Reading a nanobody interface on an EF-hand protein, one mutation at a time

The target was EF-Hand 1, calcium-binding site domain-containing protein, from Rozella allomycis; the EF-hand is a helix-loop-helix motif that often binds calcium. The chain used may be one domain of the full protein. The binder was a nanobody, a single antibody domain that usually meets its target through three loops, CDR1, CDR2 and CDR3. Every structure and every outcome described here is a model's prediction; nothing was measured in an experiment. Residues are numbered straight along each chain as shown, not by an antibody scheme.

Target sequence: MAELIPPFLTPKNQLSPLFEKIFTSIFKKYDLDQDGCLNKSELDAFALATNGEQFEEESLKKILELVEKNEQGFLTLKGFLQMYACQALADKDETWNDLKTHGFSYDYILEKMKRKEPIVPKHQIGRKNKSKKNHK

Starting nanobody: DVQLVESGGGLVQPGGSLRLSCAASGDDLDSYAVGWYRQAPGKQRELVATIMFAGFYRYADSVKGRFTISRDNAKNTVYLQMNSLRPEDTAVYYCNASSFVTVRRPQDYWGQGTLVTVSS

Structure prediction before any mutation:
């Protein structure tokens, strides 16, 4: 086995503690009103950032049929984690691509683990906010 | 590609039981979300029960406590145990398997269906 990072899933096929924390941090980036759910606009922003396009309506309907959502039909944090547990079981490479897009490449996570440092998105200081350009 | 074949339907009296089977070939169901749907004449297809890995189960309210979905990975088969059957359970029951290779576009596979008739 070439990987030193813990697996995505526990033996019970739930997200491992490491990846639960990582995917929770991604969810919180899009939960702009901090209500613990993603509405349609927030989900579309997540999909655009992750895959370059919004969810197809039939695909989103299917996802929301299968995972936890609130009474308004919004995806809960638990539903988001369920969705990624499903993807991780089906296709680890696609899951790594999503993580890389959100600042969590394999090598970056491995480096942080070796140094026992907090695992935050690599782009947090370099994301498109004005941290470097907007100091004036 | 996965192919799904339902079996176990039939005619049963109210209060009776049936067990439906959804046997898969061409791929393993281990990583699929599998659901049972039903369609009565003149009605839209509706979700009855789903099973995802890790014990994620969902049931329609109309069947809770009466129906149980289960998976036998060794036989590559998902089951729907239907107890305390009522005439309103009469429908064609379809098995669906959904692959989550890409979360934004799950791929669906459907069986041909198996008829359940609950009648005196």
């Amino acid at each position: 086995m070439a990987e030193l990072i813990p697996p995505f899933l526990t033996p019970k096929n739930q997200l491992s503690p490491l990846f639960e924390k990582i995917f929770t941090s991604i969810f919180k980036k899009y939960d702009l009103d901090q209500d613990g759910c993603l509405n349609k606009s927030e989900l579309d922003a997540f999909a655009l950032a992750t895959n370059g396009e919004q969810f197809e309506e039939e695909s989103l309907k299917k996802i929301l049929e299968l995972v936890e959502k609130n009474e308004q039909g919004f995806l809960t944090l638990k539903g988001f984690l369920q969705m990624y547990a499903c993807q991780a079981l089906a296709d680890k490479d696609e899951t790594w691509n999503d993580l890389k897009t959100h600042g969590f490449s394999y090598d970056y996570i491995l480096e942080k683990m070796k140094r026992k440092e907090p695992i935050v998105p690599k782009h947090q200081i370099g994301r498109k906010n004005k941290s470097k350009k907007n100091h004036k | 590609d996965v192919q799904l074949v339902e079996s176990g339907g039939g005619l049963v009296q109210p209060g009776g039981s049936l067990r439906l089977s959804c046997a898969a070939s061409g791929d393993d169901l281990d990583s699929y979300a599998v659901g049972w749907y039903r369609q009565a004449p003149g009605k839209q297809r509706e979700l009855v029960a789903t099973i995802m890995f890790a014990g994620f189960y969902r049931y329609a309210d109309s069947v809770k406590g009466r129906f149980t979905i289960s998976r036998d990975n060794a036989k590559n088969t998902v089951y729907l145990q239907m107890n305390s059957l009522r005439p309103e359970d009469t429908a064609v029951y379809y098995c669906n398997a959904s692959s989550f290779v890409t979360v934004r576009r799950p791929q669906d596979y459907w069986g041909q269906g198996t008829l359940v008739t609950v009648s005196s």

In the starting model, the nanobody sat against a largely helical face of the target. Its CDR2 residues T50, M52 and F53, with F100 of CDR3, packed around the target's L66 and C86. Polar contacts surrounded that oily patch: N96, S98 and D108 of CDR3 and Y37 of the framework all bonded with the target's K62. Further along CDR3, R104 and R105 formed salt bridges with the target's E53 and E56, and P106 packed on S59 and I63. Mutations were tried on the best design so far, called the parent; a mutation was carried forward only if the prediction improved.

Trial 1 made the mutation P106L in CDR3. The old proline packed on the target's S59 and I63. The sequence containing P106L was predicted to bond the target more tightly, by a plain margin, so L106 joined the parent. The leucine packed on K62 and I63, and nearby F100 also reached I63, while Y37 lost its hydrogen bond to K62. A likely reason is that leucine's longer nonpolar side chain suited I63 better than the compact proline did.

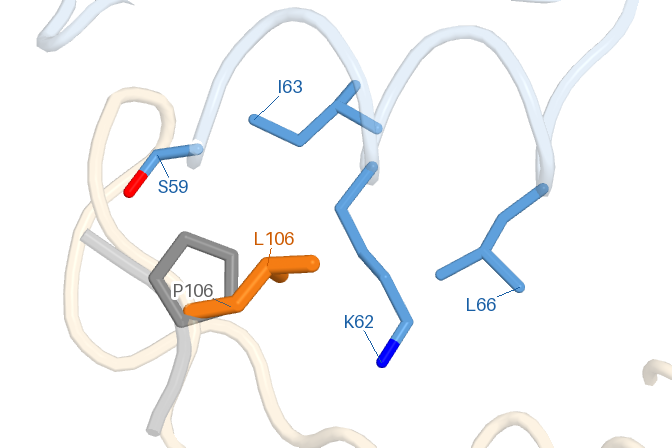
P106L near the target's S59, K62, I63 and L66, with the old side chain in gray, the new one in orange and the target's residues in blue. In every panel, a dashed line is a polar contact in that particular model; the text goes by what most predictions agree on, which may be fewer bonds.

Trial 2 made the mutation D30E in CDR1, where D30 only grazed the target's L89. If the prediction for D30E had to be summed up in a word, it would be neutral, and the parent stayed as it was. E30 grazed L89 just as lightly. Both side chains are acidic and differ by one carbon, so at the edge of the interface little was probably at stake.

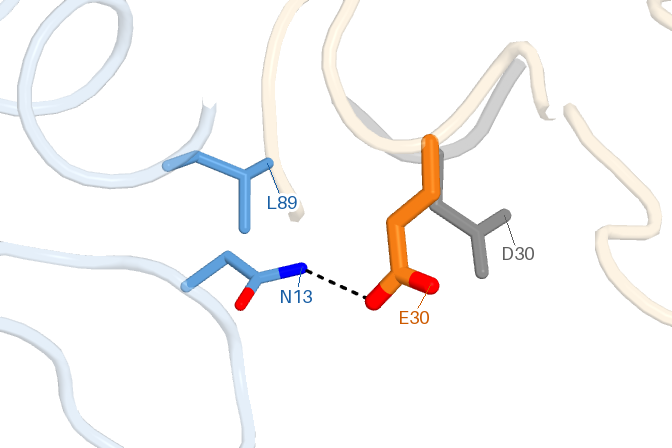
D30E, with the target's N13 and L89.

Trial 3 made the mutation S99A in CDR3. The old serine had only a marginal contact with the target's A90. For variant S99A on the binder, predicted affinity was matched to that of the parent, which was kept. A99 made no steady contact with the target. The serine had contributed little there, which probably explains why trimming its hydroxyl group changed so little.

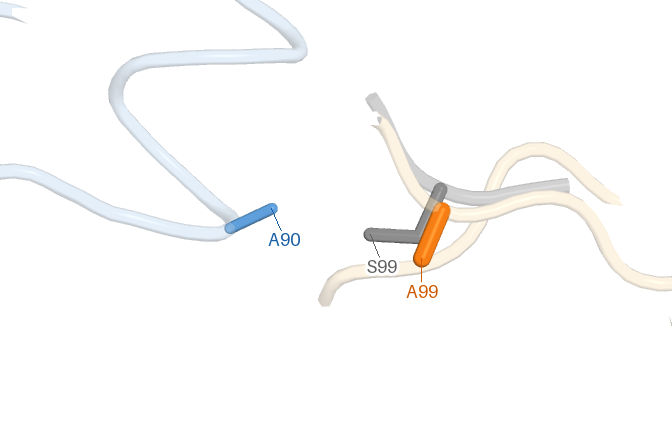
S99A, with the target's A90.

Trial 4 combined two mutations, R58I in CDR2 and R104S in CDR3. R58 bonded through its side chain to the backbone of the target's E65 and V67, although it also sat near the like-charged K69. R104 packed on N51, E53 and F55 and held a salt bridge with E53. Carrying R58I and R104S, the binder was probably no different from the parent, which stayed in place. I58 packed on L66 instead, while S104 bonded with N51 and still touched F55. New nonpolar and polar contacts may have offset the lost charged ones, but the pair cannot show how each mutation fared alone.

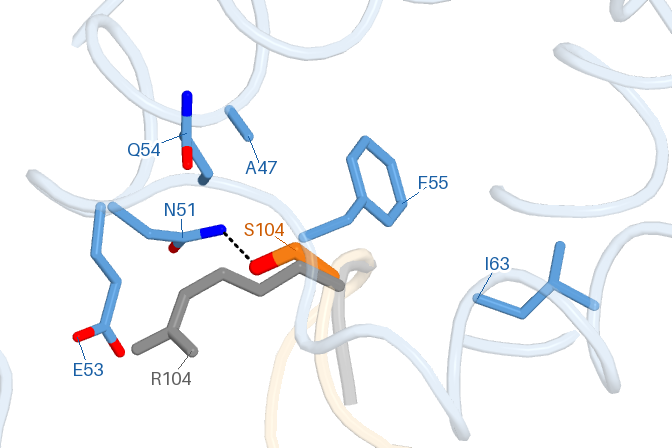
R104S, with the target's A47, N51, E53, Q54, F55 and I63.

Trial 5 combined F56N in CDR2 with L106V in CDR3. F56 packed on the target's Q82, and L106 on K62 and I63. The F56N and L106V variant was predicted to engage the target as strongly as the parent did, so neither mutation was kept. N56 merely brushed Q14 and Q82. V106 held on to K62 and I63, and its backbone bonded to S59. Valine is smaller than leucine but still nonpolar, which probably helped it keep that packing.

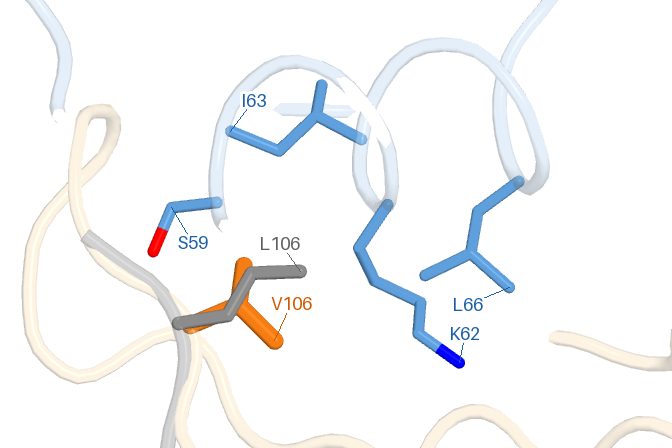
L106V, with the target's S59, K62, I63 and L66.

Trial 6 made the mutation R104Y on its own. As before, R104 packed on the target's N51, E53 and F55 and paired with E53. The sequence containing R104Y was predicted to bind the target with unchanged tightness, and the parent kept its arginine. Y104 packed on F46, A47, T50, N51 and F55 and formed hydrogen bonds with Y84 and D98. Tyrosine offers both an aromatic ring and a hydroxyl group, and these contacts may have made up for the lost salt bridge.

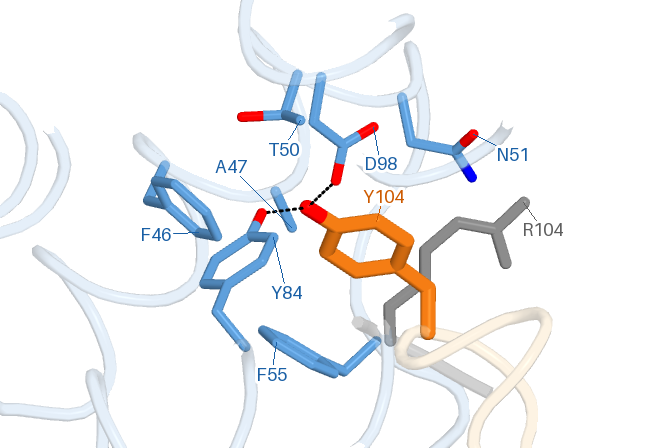
R104Y, with the target's F46, A47, T50, N51, F55, Y84 and D98.

Trial 7 paired two neighbours in CDR2, F53M and A54W. F53 packed on the target's N13, A85, C86 and L89, and A54 on Q14. Summed up in a word, the prediction for F53M and A54W was neutral, and neither was carried forward. M53 stayed on C86 and L89, W54 spread over N13, Q82, A85 and C86, and F56 lost its packing on Q82. The large tryptophan may simply have taken over surface that its neighbours had covered.

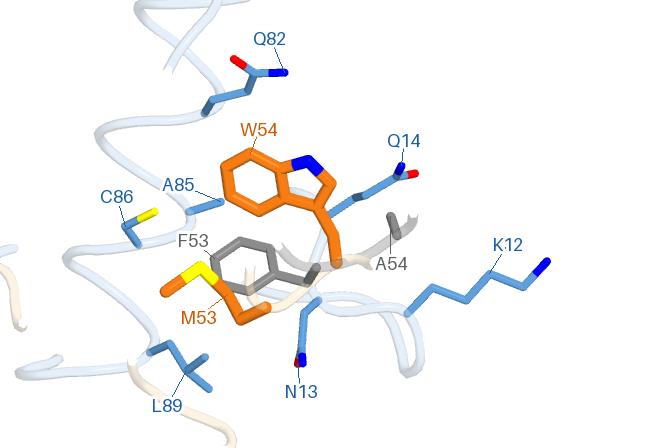
F53M and A54W, with the target's K12, N13, Q14, Q82, A85, C86 and L89.

Trial 8 made the mutation M52L in CDR2. The methionine packed on the target's L66 and V67. For variant M52L on the binder, predicted affinity increased plainly relative to the parent, so L52 was carried forward alongside L106. The leucine packed on Q82 and C86, and F56 gained packing on E68. Both side chains are nonpolar, but leucine is branched and less flexible, which may have let it settle more firmly here.

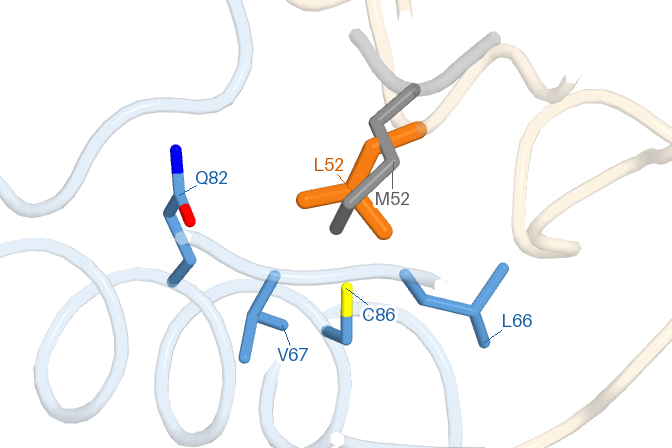
M52L, with the target's L66, V67, Q82 and C86.

Trial 9 combined L52I in CDR2 with F100E in CDR3. L52 packed on the target's Q82 and C86; F100 packed on I63, M83, C86 and Q87. Carrying L52I and F100E, the binder was probably a far weaker one than the parent, which was retained. The model could not place either new side chain with confidence, so there were no reliable contacts to read. A negative charge is a poor match for nonpolar neighbours such as I63 and M83, which makes F100E a plausible cause, but the pair does not separate it from L52I.

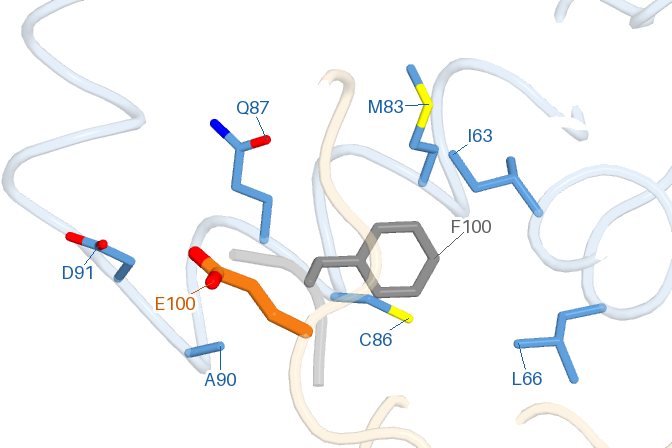
F100E, with the target's I63, L66, M83, C86, Q87, A90 and D91.

Trial 10 changed two CDR3 residues, N96H and T102G. N96 formed a hydrogen bond with the target's K62, and T102 packed on E94. The N96H and T102G variant was predicted to engage the target far less strongly than the parent did, and neither mutation was kept. Again the model settled on no trustworthy placement for the new residues. Glycine has no side chain with which to cover E94 and makes a loop more flexible, so it may have contributed, but the blame cannot be divided.

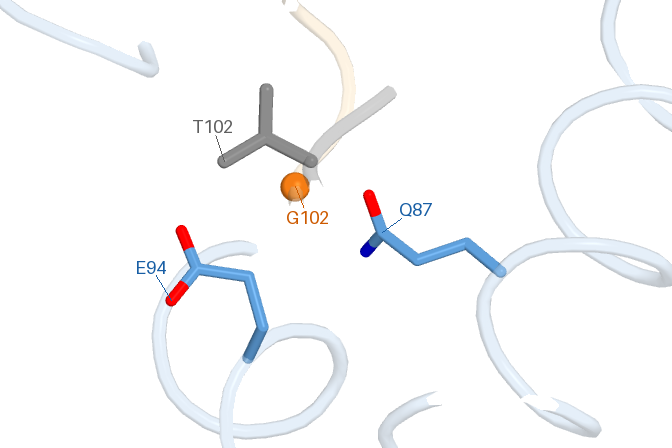
T102G, with the target's Q87 and E94.

Trial 11 made the mutation F53V in CDR2. The phenylalanine packed on the target's N13 and C86. The sequence containing F53V was predicted to bind with unchanged tightness, and F53 remained in the parent. V53 packed on C86 and L89, while neighbouring A54 picked up N13. Valine is much smaller but still nonpolar, which was apparently enough at this spot.

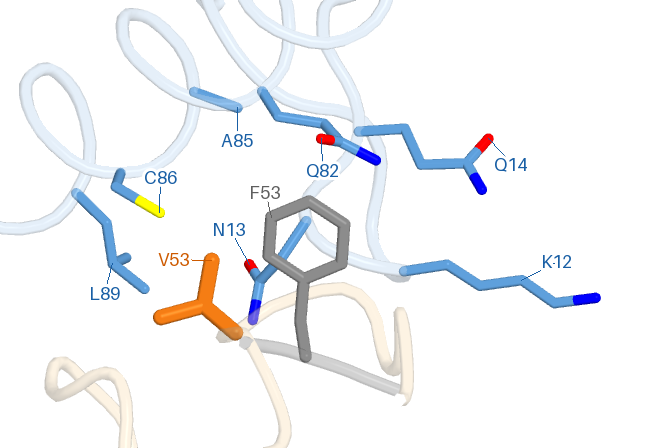
F53V, with the target's K12, N13, Q14, Q82, A85, C86 and L89.

Trial 12 combined D30N in CDR1 with N96Y in CDR3. D30 lightly touched the target's N13 and L89, while N96 bonded with K62. In a word, the prediction for D30N and N96Y was worse, by a plain margin, and the parent stood. N30 still only skimmed L89. Y96 packed on L66 but no longer bonded with K62, and S98 lost its bond to K62 as well. Losing those polar links to a charged lysine may have cost more than the new ring contact returned.

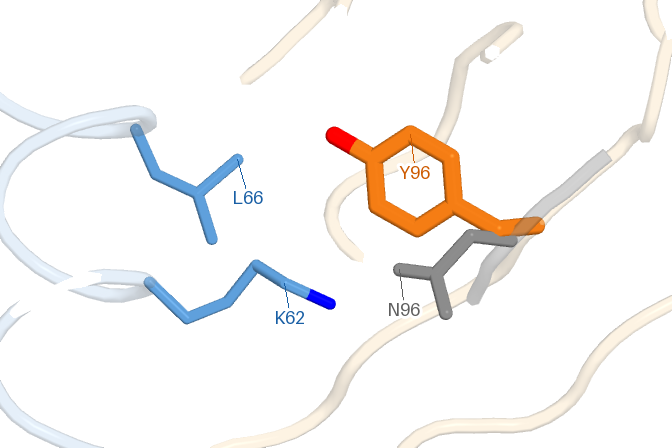
N96Y, with the target's K62 and L66.

Trial 13 combined F56Y in CDR2 with F100P in CDR3. F56 packed on the target's V67, E68 and Q82, and F100 on I63, M83, C86 and Q87. For variant F56Y and F100P on the binder, predicted affinity decreased greatly relative to the parent, which was kept. Y56 held only Q82, and P100 did little more than touch A90. Proline is far smaller than phenylalanine and has no aromatic ring, so it probably left the nonpolar patch uncovered, though F56Y may have added to the loss.

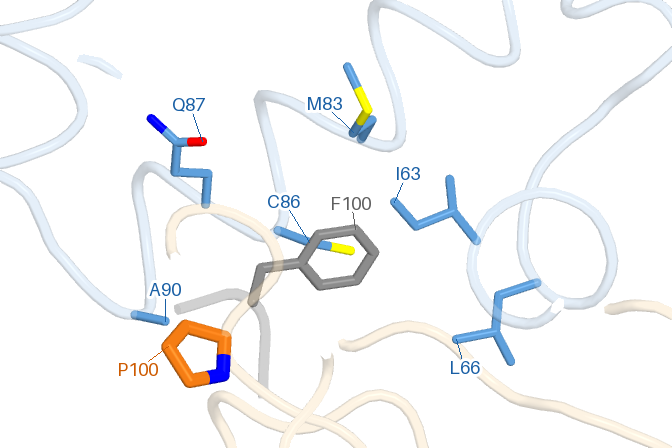
F100P, with the target's I63, L66, M83, C86, Q87 and A90.

Trial 14 combined L52F in CDR2 with V101I in CDR3. L52 packed on the target's Q82 and C86; V101 had only slight contact with E94. Carrying L52F and V101I, the binder was probably much weaker than the parent, and both mutations were dropped. F52 packed on V67, Q82 and C86, but F56 lost V67 and E68. The bulkier ring may have displaced F56, yet the contacts do not fully account for so large a drop.

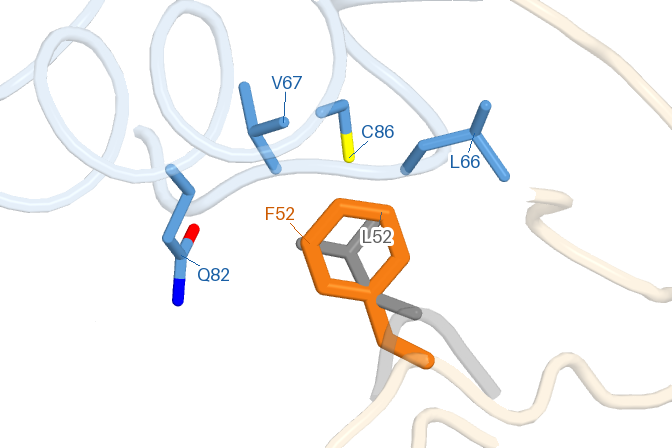
L52F, with the target's L66, V67, Q82 and C86.

Trial 15 made the mutation T50V in CDR2. The threonine packed on the target's L66. The T50V variant was predicted to engage the target less strongly than the parent did, by a plain margin, so T50 stayed. V50 packed on L66 as before, while F56 lost E68 and R105 lost its packing on E56. The swap replaced a hydroxyl group with a methyl group at nearly constant size, and the contacts do not make clear why that mattered.

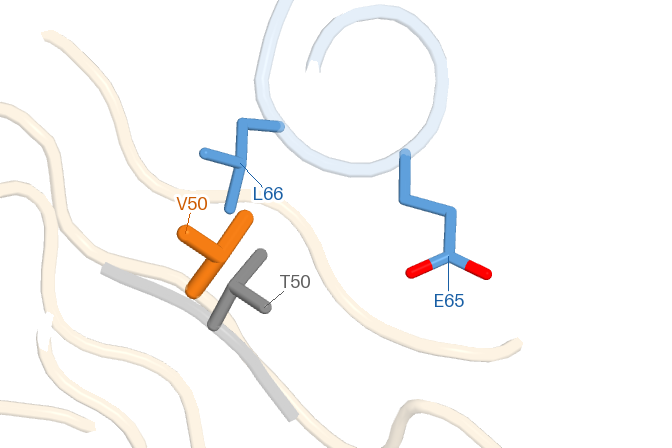
T50V, with the target's E65 and L66.

Trial 16 made the mutation N96M in CDR3, at the asparagine that bonded with the target's K62. The sequence containing N96M was predicted to bind the target more loosely, by a plain margin, and the parent was unchanged. M96 found no lasting contact with the target, and S98 also lost its bond to K62. Methionine's nonpolar side chain is a poor substitute for asparagine's amide beside a charged lysine, the likely reason for the loss. Because this mutation was made alone, it shows that changing N96 can be costly by itself.

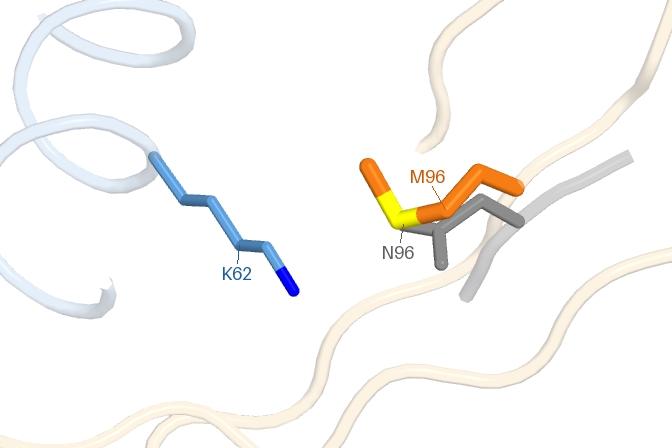
N96M, with the target's K62.

Trial 17 combined two CDR3 neighbours, V103I and R104Y. V103 packed on the target's F46, Y84 and Q87; R104 packed on N51, E53 and F55 and paired with E53. Summed up in a word, the prediction for V103I and R104Y was better, by a plain margin, and both entered the parent. I103 packed on M83, Y84 and Q87. Y104 packed on F46, A47, T50, N51, F55 and D98 and bonded with Y84 and D98. Larger nonpolar and aromatic surfaces probably helped, but R104Y alone had been neutral in an earlier parent, and V103I was never tried alone, so the gain belongs to the pair.

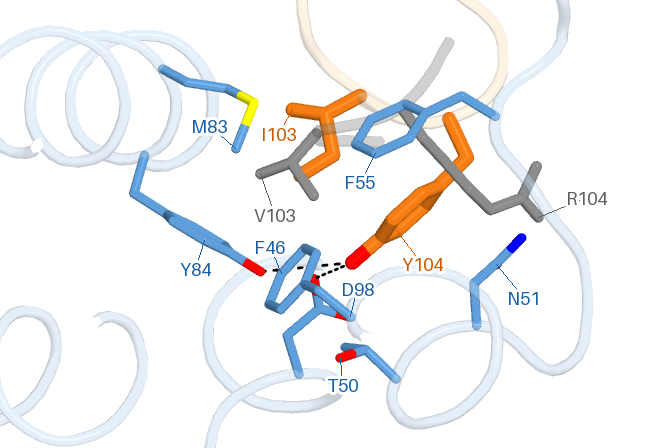
R104Y and V103I, with the target's F46, T50, N51, F55, M83, Y84 and D98.

The best design overall was therefore the starting nanobody with M52L, V103I, R104Y and P106L. It was predicted to bind far more strongly than the start, and the model placed its interface with confidence.

Final nanobody: DVQLVESGGGLVQPGGSLRLSCAASGDDLDSYAVGWYRQAPGKQRELVATILFAGFYRYADSVKGRFTISRDNAKNTVYLQMNSLRPEDTAVYYCNASSFVTIYRLQDYWGQGTLVTVSS

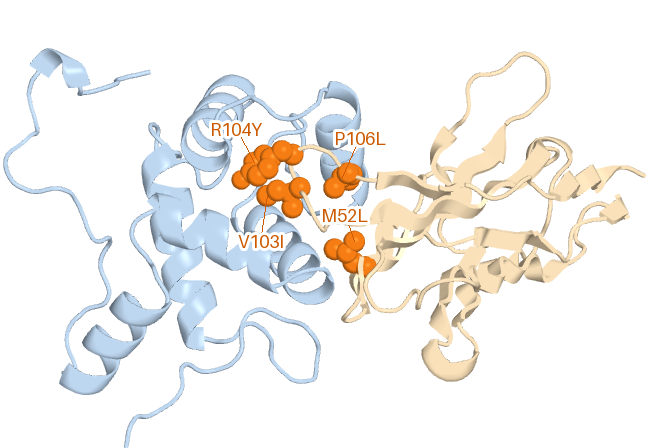
The whole final complex, with the target in pale blue, the binder in pale orange and the side chains that differ from the start as orange spheres.

What does this target want from a binder? The predictions favor a nonpolar centre facing the target's I63, L66, M83 and C86. At position 52, leucine improved on methionine; isoleucine and phenylalanine appeared only in pairs that did much worse, so their own effects remain open. At position 100, a large aromatic side chain looks important: glutamate and proline both accompanied large losses, though each had a partner. Position 106 favored leucine over proline, and valine was tolerated there in a neutral pair.

Around that centre, the predictions favor keeping asparagine at 96 to bond with the target's K62. Methionine was worse there by itself, and tyrosine and histidine came in losing pairs. Threonine at 50 is also worth keeping, even though its contacts do not explain why. Position 104 was more forgiving: the salt bridge to E53 could be given up without a predicted loss, and tyrosine joined a gain when isoleucine stood at 103.

Positions 30, 53 and 99 each accepted a conservative or smaller side chain with little predicted change, so they seem less promising places to look for gains. Above all, the predictions advise against putting a charge or a small residue at 100, or giving up the polar partner for K62 at 96. The salt bridge between the binder's D108 and K62 persisted in the final model, but D108 was never mutated, so its importance remains untested.